Student: What is the target, and where does the binder sit?

Tutor: It is an Aureispira protein containing a type I restriction enzyme HsdR N-terminal domain. A 91-residue minibinder lays two helices across its strands and the neighboring loops and helices. All structures and outcomes here are model predictions, untested by experiment.

Student: The target sequence is: MLLNINLLNYQDRLDIKYKNANKYVFDLIRKKYLVLTPEEVVRQLILHYLIEEKSYPKNKIRVEMGLDVNTMSKRCDILVFDADFEPIVLVECKSAKVKVDQKVFEQIARYNMTLKVPYLIVTNGPVNYCSKIDYENKQFQFLEEIPSYNKLK

The starting binder is: NEEELIKEMIEKIKDYLKDALEQLGELLIEVYENFIEDLEKIKKEGGSDEDIKKAIIKFIKNVLRLIRVYFQLFAMFLKPVYKYYEEKKKQ

Predicted complex (target, then binder):
């Protein structure tokens, strides 16, 4: 089930800086300016959405360094911890040019099974999926919205 | 050129570890702060030695959980880096 949100509608939340001929976007979590790329834009948009619209605490969010080079396997982009410091939400970000559907979602979930995170979000900005994962039965419960932080288990 | 491939791999590992350890450190500080808050609550409420023991166990469990998670993340990072290096070495 596709979420009824388009993260591109939140672009005015981004802190963008120009230096010479280059554009940079502020990373809320690592507190530094990163080179603006289509994927980094999506990553910062979902971060703003989670923090500002869904009340996710910044101190429970970790962002992995960009490991996604063309020839390497993908891993999680964003990890959210619950109050007991268990991983509870994993987010994978793609640029808006990359198609995201249920097949892509399930592939990402299989690559991240080592952490056994209960909630998975996959986004390319306009297209967003959120699922609660039942690892025992290998089933996805696709949600109608991203849960607010206090509603996560 | 094998030497250049090894240098590239080392630099990727170094950048990852620097960022990961900084983020882990921030989480561990929060675990410590929560532990201190638990102890202060026990002191104010006249708690028992058993309450203190439970707080210590919770603190240790949270530290070990974070360490386990970051080992899992590191392993997930290293596997594709190693495969990339092995493929380039064969060329």
């Amino acid at each position: 089930m596709l979420l009824n949100i388009n993260l591109l509608n939140y672009q005015d939340r981004l802190d963008i800086k120009y230096k010479n001929a280059n554009k940079y976007v502020f990373d809320l979590i690592r507190k530094k300016y990163l080179v603006l790329t289509p994927e980094e834009v999506v990553r910062q948009l979902i971060l703003h959405y989670l923090i500002e619209e869904k009340s996710y605490p910044k101190n429970k969010i970790r962002v992995e360094m960009g490991l996604d080079v063309n020839t390497m396997s993908k891993r999680c982009d964003i990890l959210v911890f619950d109050a007991d410091f268990e991983p509870i939400v994993l987010v994978e970000c793609k640029s808006a040019k990359v198609k995201v559907d249920q097949k892509v979602f399930e592939q990402i979930a299989r690559y991240n099974m080592t952490l056994k995170v209960p909630y998975l979000i996959v986004t390319n900005g306009p297209v967003n999926y959120c699922s609660k994962i039942d690892y025992e039965n290998k089933q996805f419960q696709f949600l109608e919205e991203i849960p607010s932080y206090n509603k996560l288990k | 050129n094998e030497e250049e491939l090894i240098k590239e791999m080392i630099e990727k590992i170094k950048d990852y570890l620097k960022d990961a350890l900084e983020q882990l450190g921030e989480l561990l500080i929060e675990v410590y702060e929560n532990f201190i808050e638990d102890l202060e609550k026990i002191k104010k409420e006249g708690g028992s030695d058993e309450d203190i023991k439970k707080a210590i166990i919770k603190f240790i469990k949270n530290v070990l959980r974070l360490i386990r998670v970051y080992f899992q993340l590191f392993a997930m990072f290293l596997k594709p880096v190693y495969k990339y290096y092995e493929e380039k070495k064969k060329q």

Each step modifies the parent, the best design so far. The first combines D19F and R65F. Binder D19 touches target M65, while binder R65 contacts target F85, hydrogen-bonds to the D84 backbone and salt-bridges E86. What happens?

Tutor: The pair ranks far lower, and no reliable placement emerges. Losing arginine's polar bonds may be responsible, but this step cannot separate the substitutions.

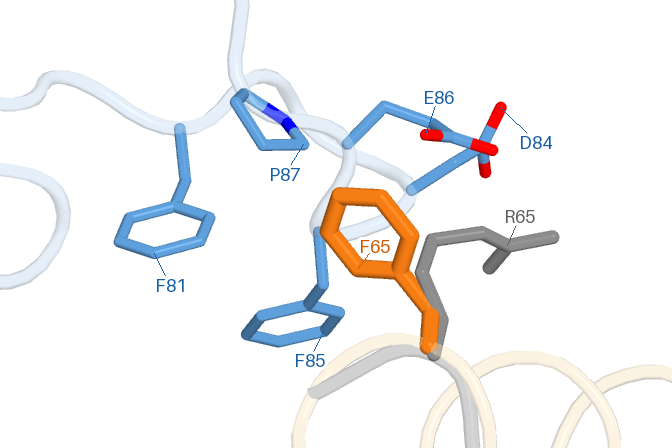
R65F near target D84, F85 and E86, overlaid on the parent's pose, with the old side chain gray, the new orange and target residues blue. Here and below, any dashes link polar atoms that lie close in one sampled model; the text goes by what most predictions agree on, which may be fewer bonds.

Student: What about V31W, where the first helix meets target F85?

Tutor: It scores far below the parent. Tryptophan still touches F85, but binder L27 loses target F81, and binder E30 loses its salt bridge to target K60. The large ring probably displaces its neighbors.

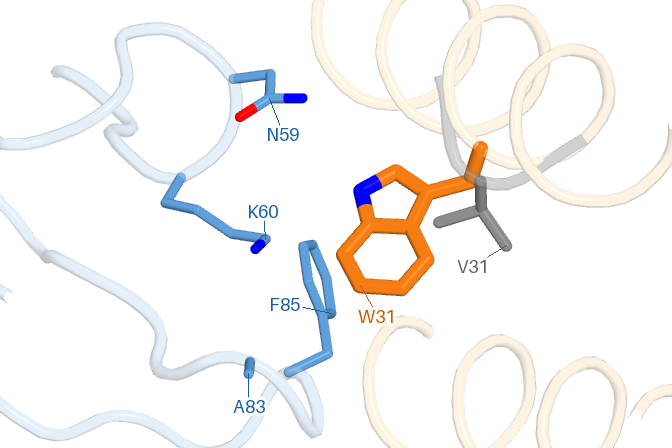
V31W near target N59, K60 and F85, with the old binder overlaid on the new pose.

Student: On the second helix, Q72 rests against target T114 and L115. How does Q72E fare?

Tutor: It ranks about level, so the parent stays. Glutamate keeps only L115, suggesting that the T114 contact matters little.

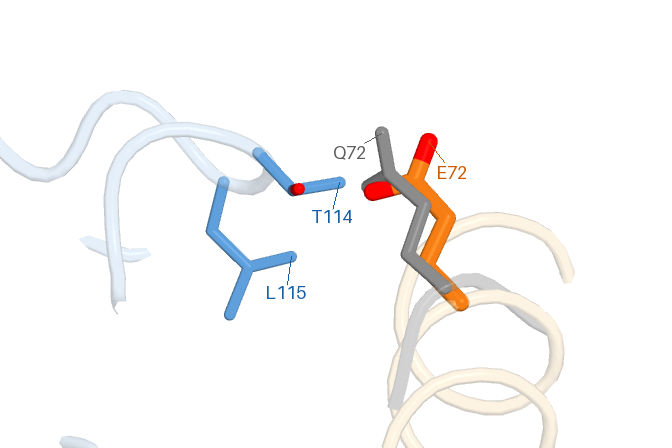
Q72E beside target T114 and L115.

Student: And N34S, at a residue that just grazes target F85?

Tutor: The score is essentially unchanged. Serine makes no lasting contact, and the salt bridge from binder E30 to target K60 disappears, so that bridge seems dispensable.

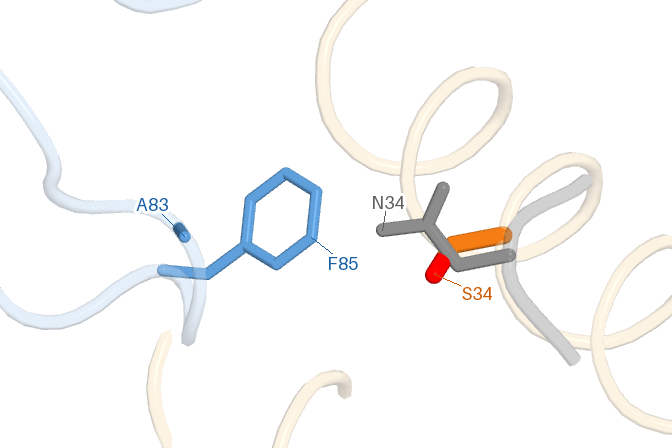
N34S near target A83 and F85.

Student: Binder E26 salt-bridges target R62. What does E26A do?

Tutor: The calculation has no real preference. Alanine loses the contact, so this charge pair apparently adds little, perhaps because water competes for both partners.

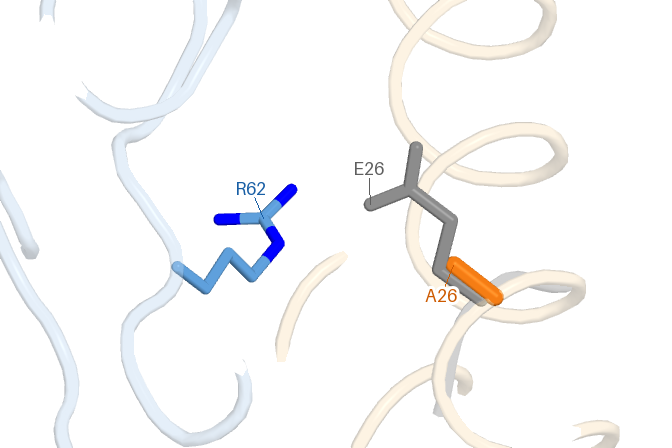
E26A near target R62.

Student: Suppose that glutamate changes through E26N, alongside F77D, whose phenylalanine touches target L67?

Tutor: That design is inferior by the score. Asparagine has no stable partner, and aspartate lies near the negative target E64. Since alanine is tolerated at 26, charge repulsion and lost hydrophobic contact at 77 are the likelier causes.

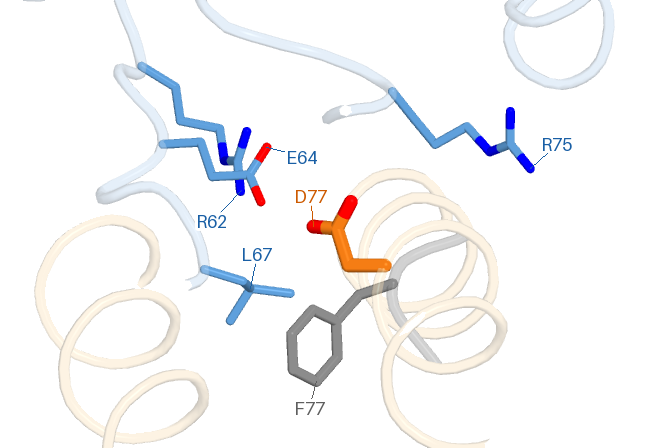
F77D with target E64, L67 and R75.

Student: Next come R65Y and P80T. The arginine bonds to target D84 and E86, and the proline brushes target M72 and S73.

Tutor: Together they are strongly disfavored by the calculation. Tyrosine lies against target E86 and P87 without arginine's bonds, and binder R68 also loses its E86 salt bridge. Threonine touches target L67 and hydrogen-bonds to R75. Disruption around E86 plausibly dominates, though neither substitution is isolated.

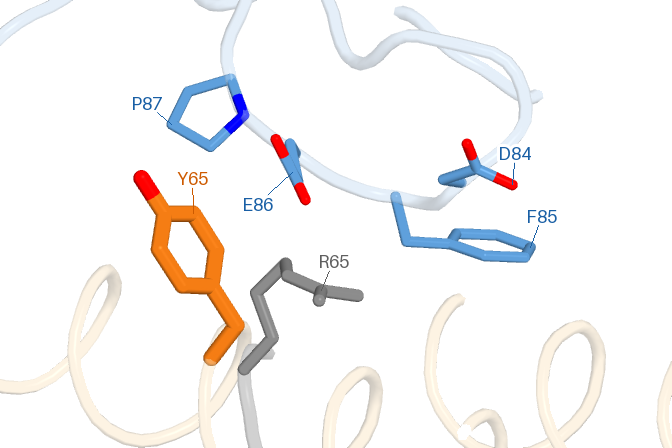
R65Y beside target D84, F85, E86 and P87.

Student: How about V81L with Y84E? The valine lightly touches target L67 and M72, and the tyrosine target T71 and M72.

Tutor: They roughly tie with the parent and are not kept. Leucine finds no consistent contact, while glutamate hydrogen-bonds to target T71. This end of the helix appears tolerant.

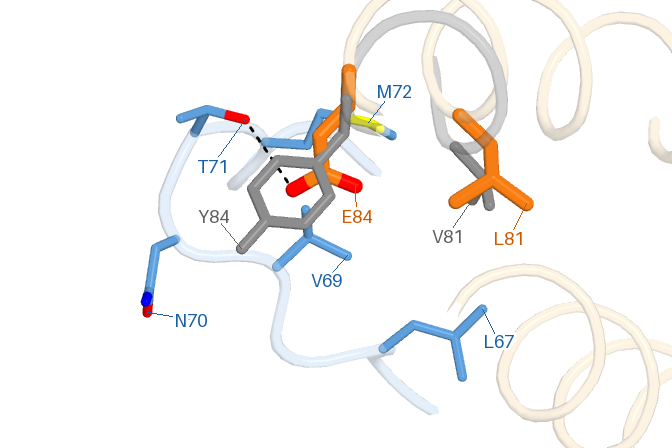
V81L and Y84E near target L67, T71 and M72.

Student: Binder E30 hydrogen-bonds to target N59, salt-bridges K60 and touches F85. What follows from E30W?

Tutor: It ranks lower. Tryptophan contacts all three but forms neither polar bond, and its bulky ring may fit too poorly to compensate.

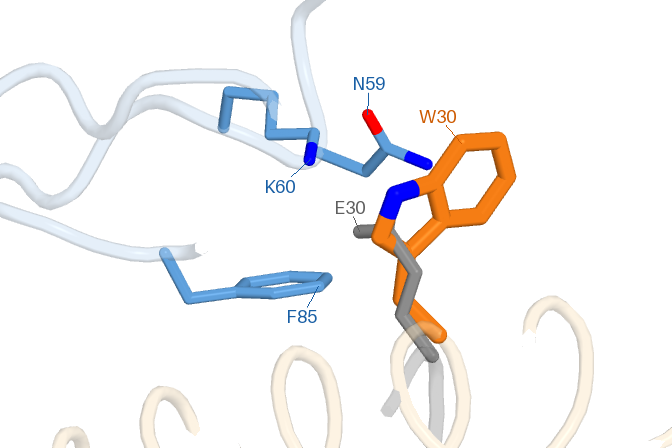
E30W with target N59, K60 and F85.

Student: And V69T, where the binder's second helix sits on target F81 and P87?

Tutor: This scores above the parent and replaces it. Threonine keeps both contacts, while binder R65 shifts its packing from target F85 to D84. Threonine adds a hydroxyl at nearly the same size, but the contacts do not explain the gain.

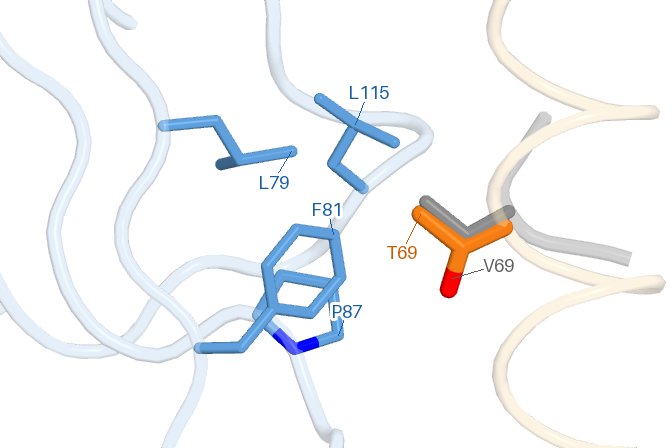
V69T beside target F81 and P87.

Student: With T69 in place, what about V31E plus Y70R? The valine touches target F85, and the tyrosine hydrogen-bonds to target R62.

Tutor: By the model, this is far less likely to bind, and its position on the target is uncertain. A charge against F85, or arginine facing another arginine, could each be responsible.

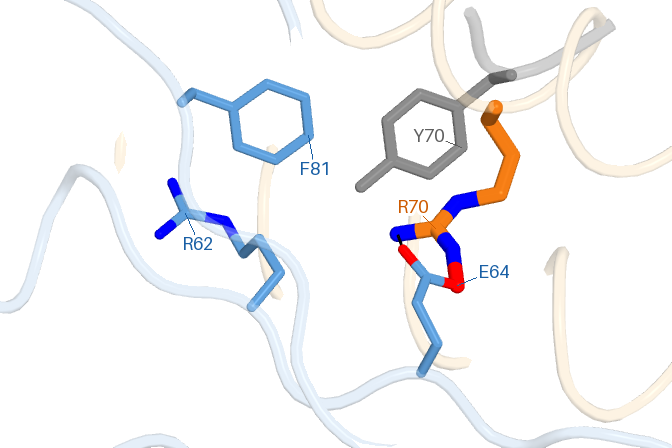
Y70R near target R62, E64 and F81.

Student: Back at the glutamate facing target N59, K60 and F85, how does E30L do?

Tutor: It is favored by the calculation and carried forward. Leucine contacts all three without polar bonds. Given the tryptophan result, this patch seems to suit a hydrophobic side chain of moderate size.

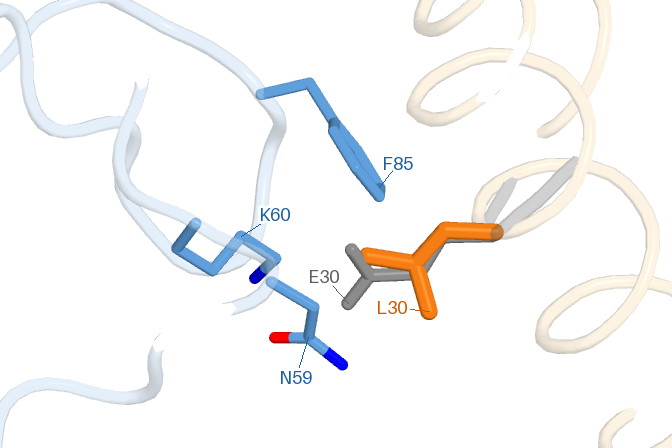
E30L with target N59, K60 and F85.

Student: Now take K12F and D19F on the first helix. The lysine salt-bridges target D68, and the aspartate touches target M65.

Tutor: The pair ranks higher and becomes the parent. Binder F12 meets target L67 and M72, while binder F19 spreads across target R30, V63, E64 and M65. Binder D15 also gains a salt bridge to target K74. The rings probably help by burying more surface. F19's presence here also points to R65F as the problem in the first step.

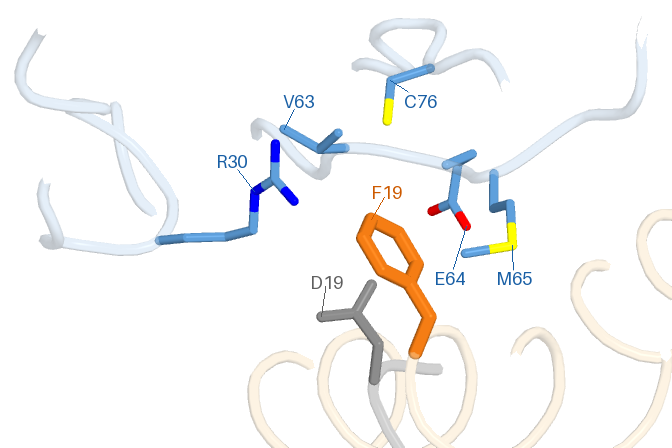
D19F among target R30, V63, E64 and M65.

Student: Binder E26 now only skims target R62. What about E26P?

Tutor: It scores below the parent. Proline skims R62 too, but binder D15 loses target K74 and binder Y16 loses target M65. Proline lacks the backbone hydrogen-bond donor that alanine retains, so it may distort the helix.

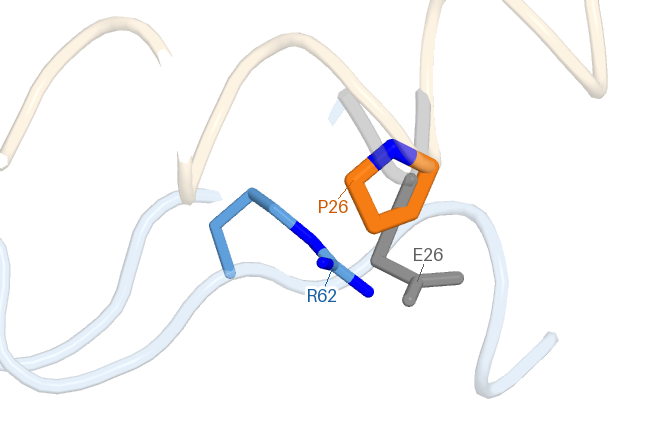
E26P near target R62.

Student: And L30K, replacing the leucine against target N59, K60 and F85?

Tutor: The model makes it less likely to bind. Lysine keeps N59 and F85 but loses K60, consistent with repulsion between positive charges. Leucine stays.

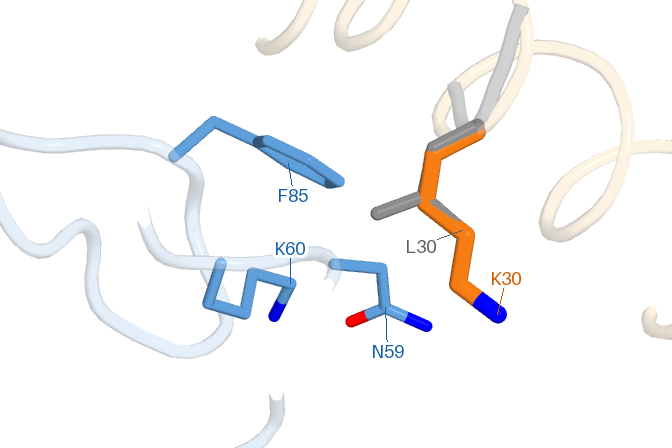
L30K with target N59, K60 and F85.

Student: What does the reversal F19D show, taking the ring away from target R30, V63, E64 and M65?

Tutor: It is inferior by the score. Aspartate contacts only M65, hydrogen-bonding to its backbone, and the salt bridge to target K74 disappears. Because binder F12 remains, this isolates a benefit from F19. F12's own contribution is unresolved.

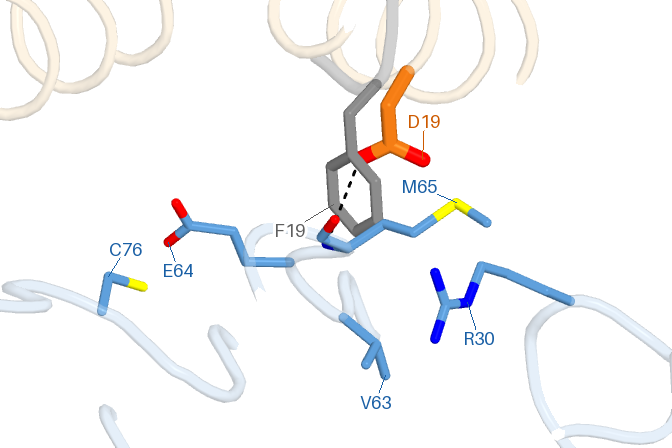
F19D among target R30, V63, E64 and M65.

Student: Which design is best overall?

Tutor: The one carrying K12F, D19F, E30L and V69T, which ranks far higher than the start and has a confidently predicted interface: NEEELIKEMIEFIKDYLKFALEQLGELLILVYENFIEDLEKIKKEGGSDEDIKKAIIKFIKNVLRLIRTYFQLFAMFLKPVYKYYEEKKKQ

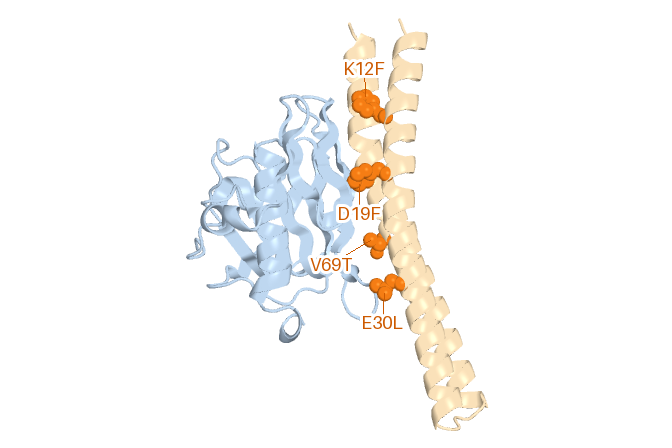
The final complex, with the target pale blue, the binder pale orange and the substituted side chains as orange spheres.

Student: So what does this target want from a binder?

Tutor: On the first helix, the predictions favor phenylalanine at 19 over the target strand around M65, a medium-sized hydrophobic residue at 30, and compact valine at 31 against target F85. Phenylalanine at 12 is compatible with target L67 and M72.

On the second helix, they favor threonine at 69 against target F81 and P87. Less directly, paired substitutions support keeping arginine at 65 for target D84 and E86, tyrosine at 70, and phenylalanine at 77 near target L67.

Binder positions 26, 34, 72, 81 and 84 tolerate some change. The predictions argue against tryptophan at 30 or 31, proline at 26, and probably like charges facing target K60, R62 or E64.